# Nanobody mutants against a DUF2642 domain-containing protein

Target, a DUF2642 domain-containing protein: MYQQHPSQVSPAQINPSQVQTVSLVDPYVVEALRRLIGCYVCFETTRGRIVGTIIDVKPDHVLLQTHKHQVCVRIAEIVWTMPL

Starting nanobody, numbered sequentially along the chain: EVQLVESGGGLVQPGGSLRLSCAASGRAISDRYNAWYRQAPGKGRELVAGINVAGNIYYADSVKGRFTISRDNAKNTLYLQMNSLRPEDTAVYYCVAQYLGGEDEPPTPRSGQKYWGQGTLVTVSS

Folding the sequences together gives this model.
């Protein structure tokens, strides 16, 4: 996620709900992952491997159903995906 | 081996309700990830709702607030309560059971195996 450091303005001129963040989204990766919804996969992440069934894909994360948890896996931390 | 039999599908008017049932035999559903998928005419399958062993529930955005997944471990049965039905909910609904393995164990050949029911047709039409 990239943010510009804005010029200083008075607090009355800034509504926090109007602040827009900019994030890196790769639509090709997101679409590839969306096609794997329902599939049992292994993700190699920057912090290790995790295995489960993809149940949802948003622009910045994958929701993974494991045996006892639902895990939000940041797409930016996925190195590769292996359907099992 | 688990066998799954869906029932409860039928024709219903828009705004109506149906309750789908999925009777399981052979293995307990409480030891599996359980889900409902649907396939509309001419479209691919879509995950509708799921519930894992610990009771974590997922709903697709298209059905949130209208559908409720539940299970009765004593009857070994998975349910899908469908309220406020719309014509776009018309589909064959499939019950699925999937073994995910333990959190601390490497995948085995049985990990990720899916068992599908035969499907039950839901038609929402006036």
């Amino acid at each position: 996620m990239y943010q510009q450091h804005p010029s200083q303005v008075s607090p009355a001129q800034i509504n926090p709900s109007q602040v827009q963040t900019v994030s890196l989204v790769d639509p090709y990766v997101v679409e590839a992952l969306r096609r794997l919804i329902g599939c049992y996969v292994c993700f190699e992440t920057t912090r290790g491997r995790i295995v489960g069934t993809i149940i949802d894909v948003k622009p910045d994360h994958v929701l993974l159903q494991t045996h006892k948890h639902q895990v939000c896996v940041r797409i930016a931390e996925i190195v590769w995906t292996m359907p099992l | 081996e688990v066998q799954l039999v869906e029932s409860g599908g039928g024709l219903v008017q828009p705004g109506g309700s149906l309750r789908l049932s999925c009777a399981a035999s052979g293995r307990a559903i409480s030891d599996r990830y359980n889900a409902w998928y649907r396939q509309a005419p001419g479209k691919g399958r879509e995950l509708v709702a799921g519930i894992n062993v610990a009771g974590n529930i997922y709903y697709a955005d298209s059905v949130k607030g209208r559908f409720t997944i539940s299970r009765d471990n004593a009857k070994n049965t998975l349910y899908l309560q469908m309220n406020s039905l719309r014509p776009e909910d018309t589909a064959v609904y499939y019950c699925v059971a999937q073994y995910l393995g333990g959190e601390d164990e490497p995948p085995t050949p049985r990990s990720g195996q899916k068992y599908w029911g035969q499907g039950t047709l839901v038609t929402v039409s006036s």

All structures and binding effects described here are computed predictions, not measurements.

## 1. Tyr33Ser

Q: Does Tyr33Ser, in the nanobody's CDR1 loop, compromise binding?

A: Yes, predicted binding is worse than for the starting design, which remains the reference, meaning the best design so far. The binder's Tyr33 rests against target Gln65, whereas the serine mutant cannot be placed on the target with confidence. Serine keeps a hydroxyl but probably lacks the reach and broad surface of the ring.

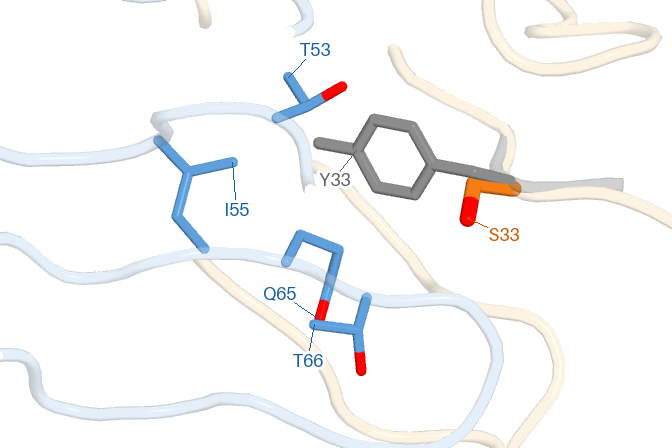
Tyr33Ser laid onto the reference pose, with the old side chain gray, the new one orange, and target Thr53, Ile55, Gln65 and Thr66 blue. In every panel, a dashed line is a polar contact in that particular model; some don't hold up in repeat predictions, and the text doesn't count them.

## 2. Ile57Thr

Q: Is the CDR2 mutant Ile57Thr better, worse or the same as the reference for binding the target?

A: About the same in the prediction, so the reference stands. Binder residue 57 hydrogen-bonds to target Gln70 through its backbone, which either amino acid can supply. Nearby, binder Val53 gains contact with target Lys68, while binder Asn52 loses its hydrogen bond to the backbone of target Thr66.

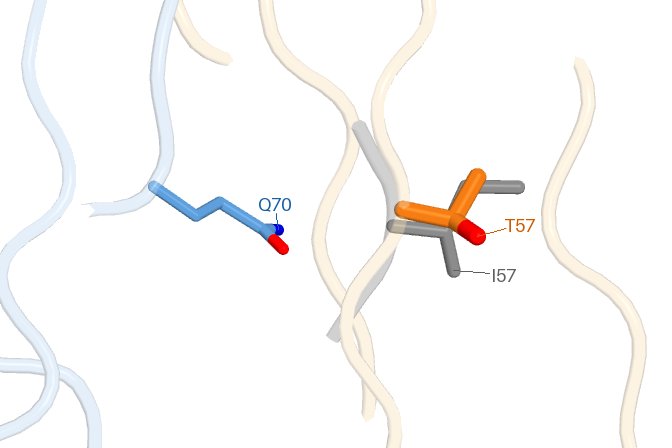
Ile57Thr beside target Gln70.

## 3. Asn52Arg

Q: Is the CDR2 mutant Asn52Arg predicted to be the better binder?

A: No, it is predicted to be worse and is set aside. The binder's Asn52 lies against target Gln65 and hydrogen-bonds both to it and to the backbone of target Thr66. With arginine, no reliable bound arrangement emerges. A long, charged side chain plausibly cannot reproduce the close polar fit of a short amide.

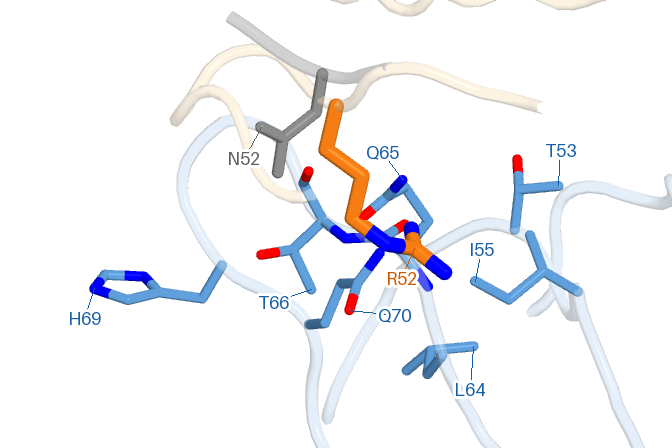
Asn52Arg overlaid on the reference pose, near target Gln65, Thr66, His69 and Gln70.

## 4. Gly101Pro

Q: Would Gly101Pro, in CDR3, be a gain or a loss for binding?

A: A predicted gain, and this mutant becomes the reference. Glycine only grazes target His67, while proline sits against target Tyr40. Proline's ring suits an aromatic face and also restricts the loop's motion, either of which may help. The gain comes despite lost hydrogen bonds from binder Asn52, Ile57 and Leu100 to target Thr66, Gln70 and Tyr40, respectively.

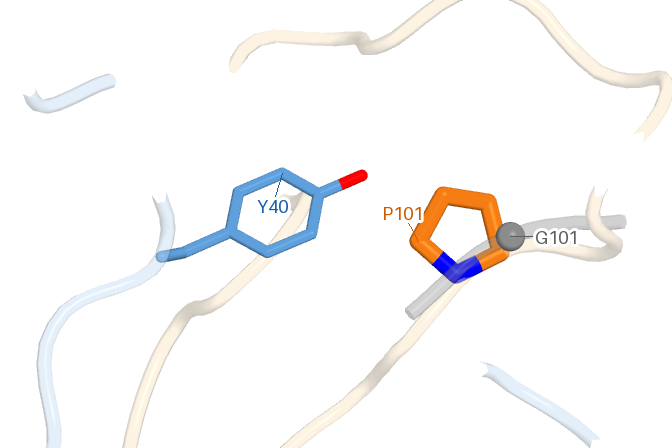
Gly101Pro with target Tyr40.

## 5. Asn56Gly

Q: What impact does Asn56Gly, in CDR2, have on binding strength?

A: Predicted binding strength increases, so the mutation joins Gly101Pro in the reference. Asparagine leans on target Gln70, which glycine scarcely reaches. However, the backbone of binder Ile57 regains its hydrogen bond to that glutamine, and binder Tyr33 now meets target Ile55, although binder Asn52 loses its hydrogen bond to target Gln65. Glycine's backbone freedom may let the loop settle more comfortably.

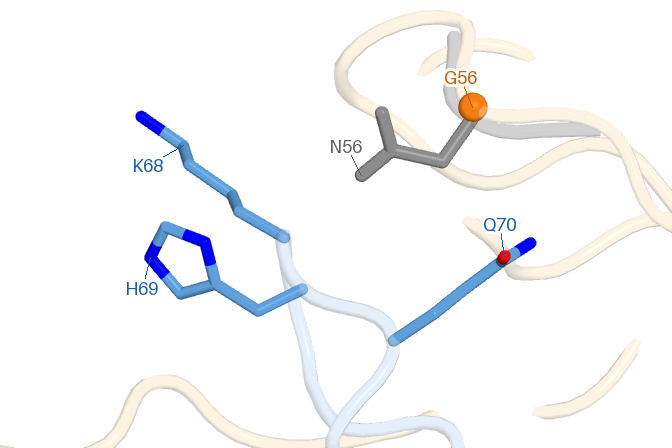
Asn56Gly near target Lys68, His69 and Gln70.

## 6. Ser111Arg

Q: Would the CDR3 mutant Ser111Arg bind better or worse than the reference?

A: Far worse, by prediction, so serine stays. The small serine fits against target Tyr40, whereas arginine finds no lasting partner on the target. A new hydrogen bond from the backbone of binder Leu100 to target His67 does not compensate. The space beside the target's tyrosine probably suits a compact residue.

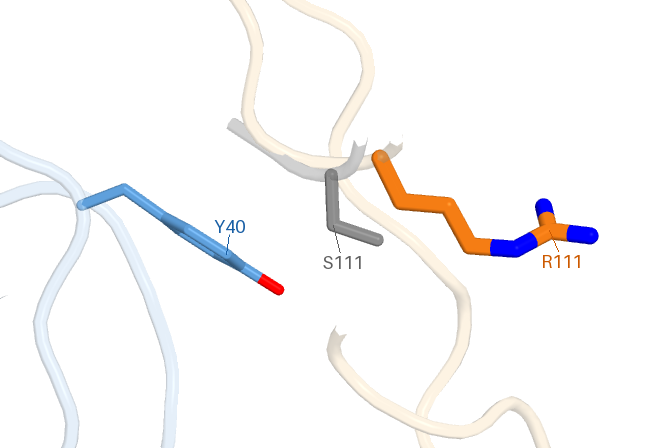
Ser111Arg beside target Tyr40.

## 7. Tyr33Asp

Q: Does the CDR1 mutation Tyr33Asp compromise binding?

A: Yes, predicted binding is severely compromised, and the reference is unchanged. The binder's Tyr33 now touches both Ile55 and Gln65 of the target, but the aspartate mutant has no dependable placement. Like serine, aspartate removes the ring. It would also bring a charge toward a nonpolar isoleucine, which may add to the cost.

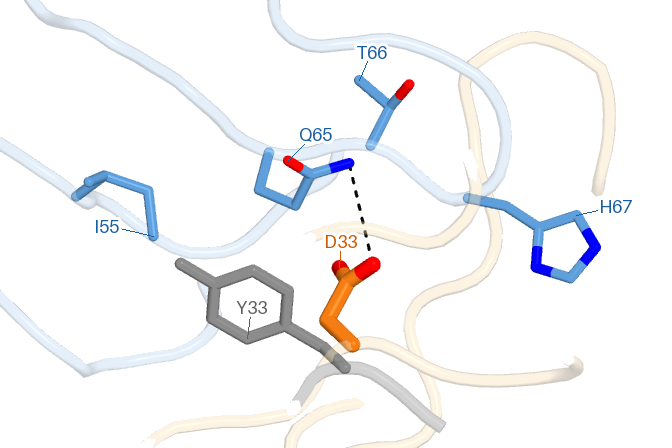
Tyr33Asp with target Ile55, Gln65, Thr66 and His67.

## 8. Ile57Thr

Q: With Gly56 and Pro101 in the binder, is Ile57Thr better, worse or the same as the reference?

A: Computed binding is about the same, and isoleucine is retained. Both residues make the backbone hydrogen bond to target Gln70. Threonine branches close to the backbone just as isoleucine does, so it probably preserves the local shape despite being more polar.

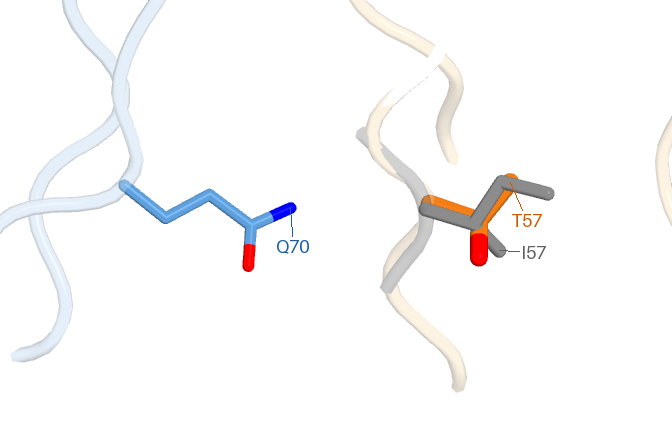
Ile57Thr next to target Gln70.

## 9. Gly112Ala

Q: Is the CDR3 mutant Gly112Ala predicted to be the better binder?

A: No, it is predicted to be far worse, so glycine remains. The binder's Gly112 only brushes target Tyr40, yet adding a methyl group leaves the bound arrangement uncertain. So faint a contact does not explain the loss. The loop may need a backbone conformation or a tight clearance that only glycine allows.

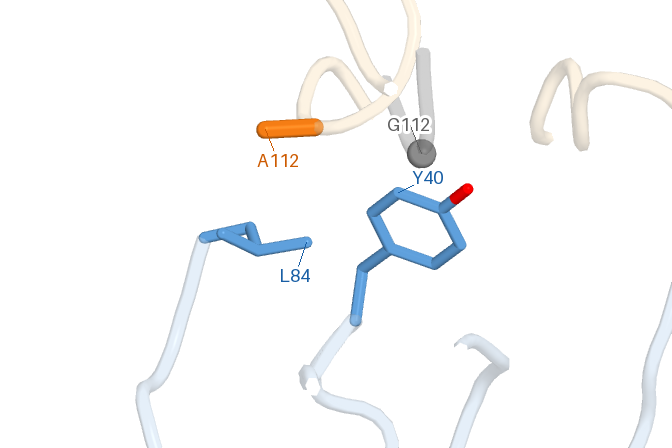
Gly112Ala near target Tyr40 and Leu84.

## 10. Tyr33Asn

Q: Would Tyr33Asn, in CDR1, be a gain or a loss for binding?

A: A large predicted loss, and the reference keeps its tyrosine. That ring spans target Ile55 and Gln65, while the asparagine mutant cannot be positioned reliably. Asparagine is neutral, so charge alone cannot account for the losses at this position. The missing aromatic surface is the likelier cause, common to serine, aspartate and asparagine.

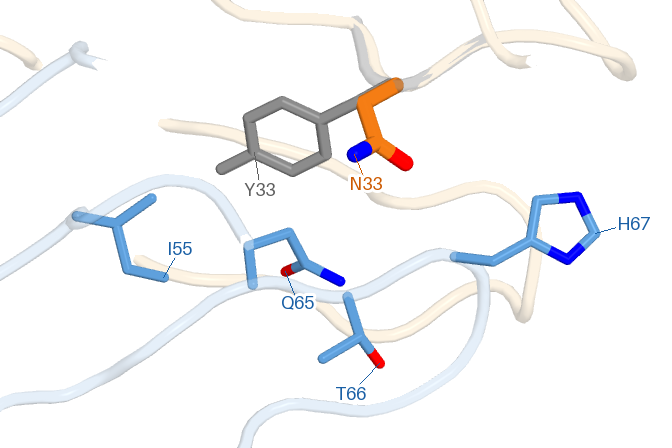
Tyr33Asn laid onto the reference pose, with target Ile55, Gln65, Thr66 and His67.

## 11. Arg32Tyr

Q: How does Arg32Tyr, in CDR1, affect binding strength?

A: Modelled binding strength increases, and the mutation enters the reference alongside Asn56Gly and Gly101Pro. Neither arginine nor tyrosine makes sustained contact with the target, so the contacts do not explain this result. An indirect effect on the loop that presents the binder's Tyr33 is possible, as is a benefit from removing a positive charge.

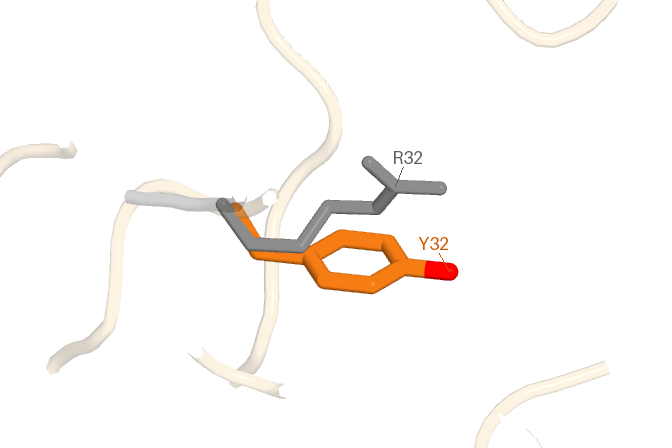
Arg32Tyr, with no target residue close enough to be drawn.

## 12. Ile57Thr

Q: Now that the binder carries Tyr32, would Ile57Thr bind better or worse than the reference?

A: Neither; it is expected to bind about equally and is not carried forward. The backbone hydrogen bond to target Gln70 again survives. The same result in three backgrounds suggests that the target depends little on which of these two side chains is present.

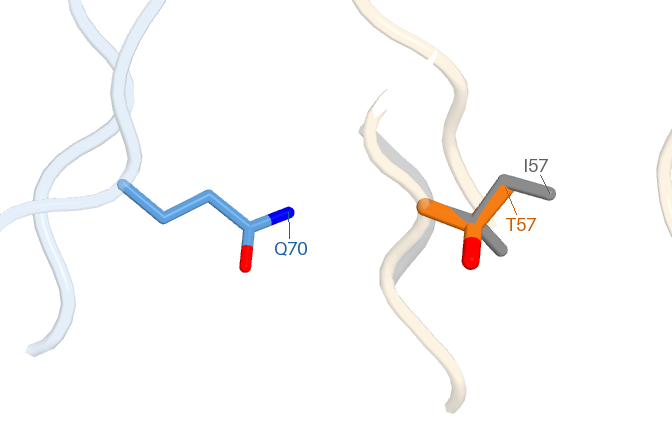
Ile57Thr and target Gln70.

## 13. Gly112Ala

Q: Does Gly112Ala compromise binding when the binder also carries Tyr32?

A: Yes, predicted binding falls sharply, and the reference stands. This time alanine is modelled against target Tyr40, which glycine hardly touches. Closer contact is therefore no guarantee of improvement. The methyl group may gain that contact at the price of strain in CDR3.

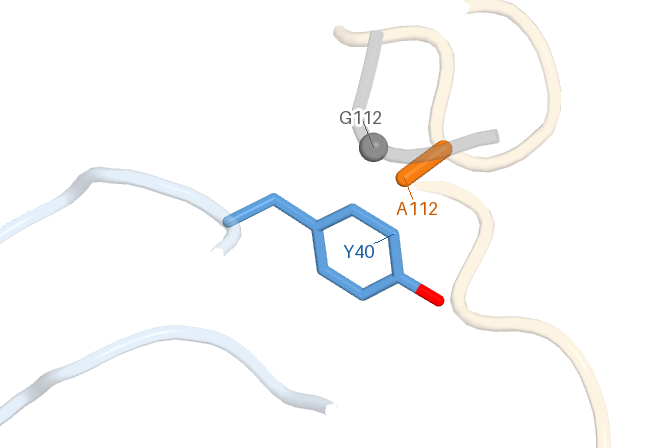
Gly112Ala beside target Tyr40.

## 14. Gly112Phe

Q: Is the Gly112Phe mutant better, worse or the same as the reference?

A: Much worse in the prediction, so it is dropped. Where glycine skims target Tyr40, phenylalanine reaches target Leu84. Binder Leu100 and Glu103 gain hydrogen bonds to target His67 and His69, respectively, but packing is lost between binder Tyr33 and target Ile55, and between binder Gln98 and target Thr53. Together with alanine, this suggests that a side chain here disturbs how the loop sits.

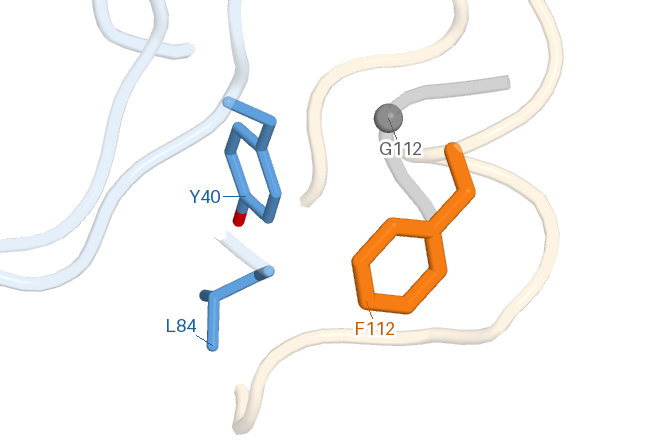
Gly112Phe with target Tyr40 and Leu84.

## 15. Asn52His

Q: Is the CDR2 mutant Asn52His predicted to be the better binder?

A: No, it is predicted to be far worse, and asparagine is kept. In this reference, binder Asn52 nestles against target Gln65 and Lys68. The histidine mutant yields no trustworthy complex. Histidine and arginine can both form hydrogen bonds, so their poor showing points to size or shape as the likely constraint.

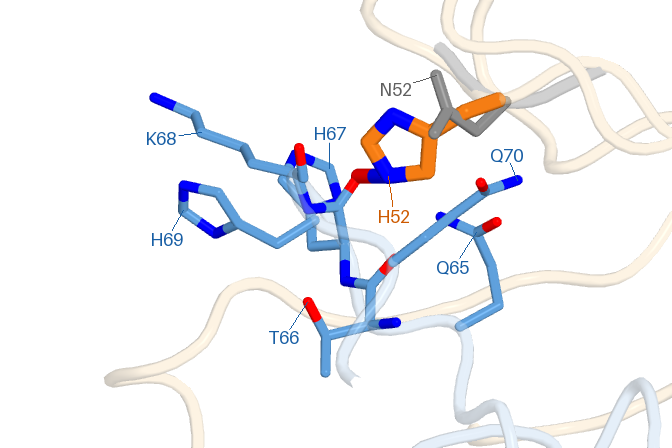
Asn52His beside the target stretch from Gln65 to Gln70.

## 16. Gly56Tyr

Q: Would Gly56Tyr, in CDR2, be a gain or a loss for binding?

A: A predicted loss, so the reference retains glycine. Tyrosine replaces a glancing contact with target Gln70 by packing along target Lys68, His69 and Gln70. Binder Asn52 also gains hydrogen bonds to target Gln65 and the backbones of target Thr66 and His69. These additions do not explain the decline. Since glycine outperforms both asparagine and tyrosine, loop geometry may matter more here than side-chain contact.

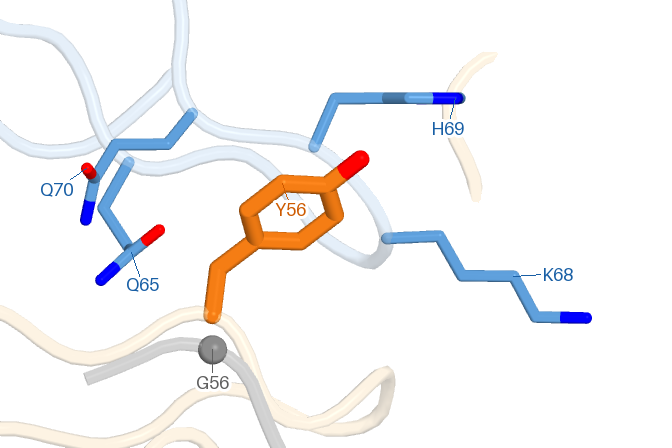
Gly56Tyr near target Gln65, Lys68, His69 and Gln70.

## 17. Pro101Ser

Q: What impact does Pro101Ser, in CDR3, have on binding strength?

A: Computed binding strength decreases, and proline stays. Proline lies against target Tyr40, whereas serine makes only marginal contact with target Tyr40 and His67. Binder Leu100 gains packing with target His67, and binder Glu103 gains hydrogen bonds to the target's Thr66 and His67 backbone, without making up the difference. Serine, like glycine, probably lacks the ring surface and rigidity that suit this position.

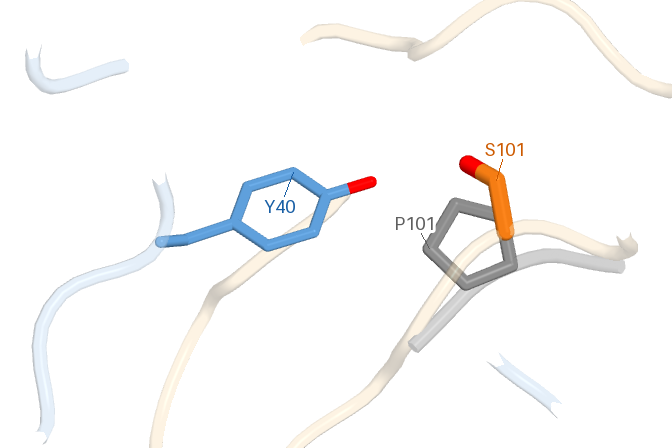
Pro101Ser beside target Tyr40.

## The best design and what the target wants

The best design is mutant 11, which carries Arg32Tyr, Asn56Gly and Gly101Pro. It is predicted to bind far better than the starting nanobody, and its interface is modelled with moderate confidence.

Final nanobody: EVQLVESGGGLVQPGGSLRLSCAASGRAISDYYNAWYRQAPGKGRELVAGINVAGGIYYADSVKGRFTISRDNAKNTLYLQMNSLRPEDTAVYYCVAQYLPGEDEPPTPRSGQKYWGQGTLVTVSS

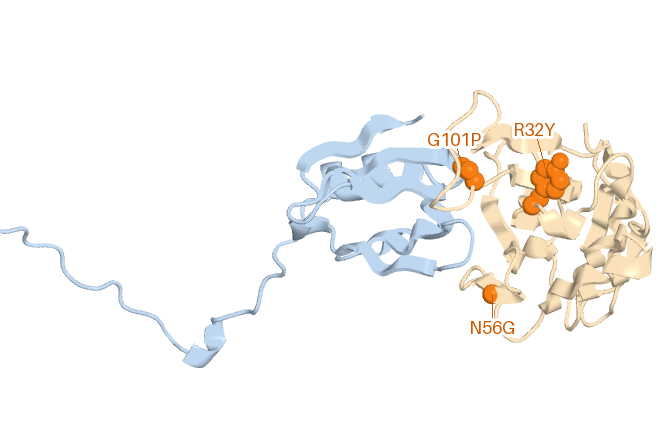
The whole final complex, with the target pale blue, the binder pale orange, and the side chains that differ from the start as orange spheres.

The predictions favor a binder that covers the target's strands with aromatic and nonpolar side chains. Binder Tyr33 spans target Ile55 and Gln65, and short polar replacements all fare worse. Binder Tyr58 rests on target Ile55, Asp56 and Leu63, with hydrogen bonds to the backbone of the first and to the second, while framework Leu47 of the binder covers target Ile37 and Ile55. Around target Tyr40, the binder places Leu100, Pro101 and Ser111, with proline preferred to glycine or serine at 101, and serine to arginine at 111.

Polar contacts complete the modelled interface. Binder Gln98 hydrogen-bonds to target Thr53, binder Lys114 does so to the backbone of target Gly38, and binder Asp61 forms a salt bridge with target Lys58, though it also lies near the like-charged target Asp56. As with binder Leu47, Tyr58 and Leu100, no mutant tests these residues, so their roles rest on the predicted structure alone.

Elsewhere in the binder, the predictions favor a compact asparagine at 52, glycine at 56 and 112, and tyrosine over arginine at 32, despite its lack of steady contact. Position 57 binds through its backbone and accepts isoleucine or threonine. They argue against removing the rings at 33 and 101 and against enlarging 52, 56, 111 or 112, even where a larger side chain adds contacts.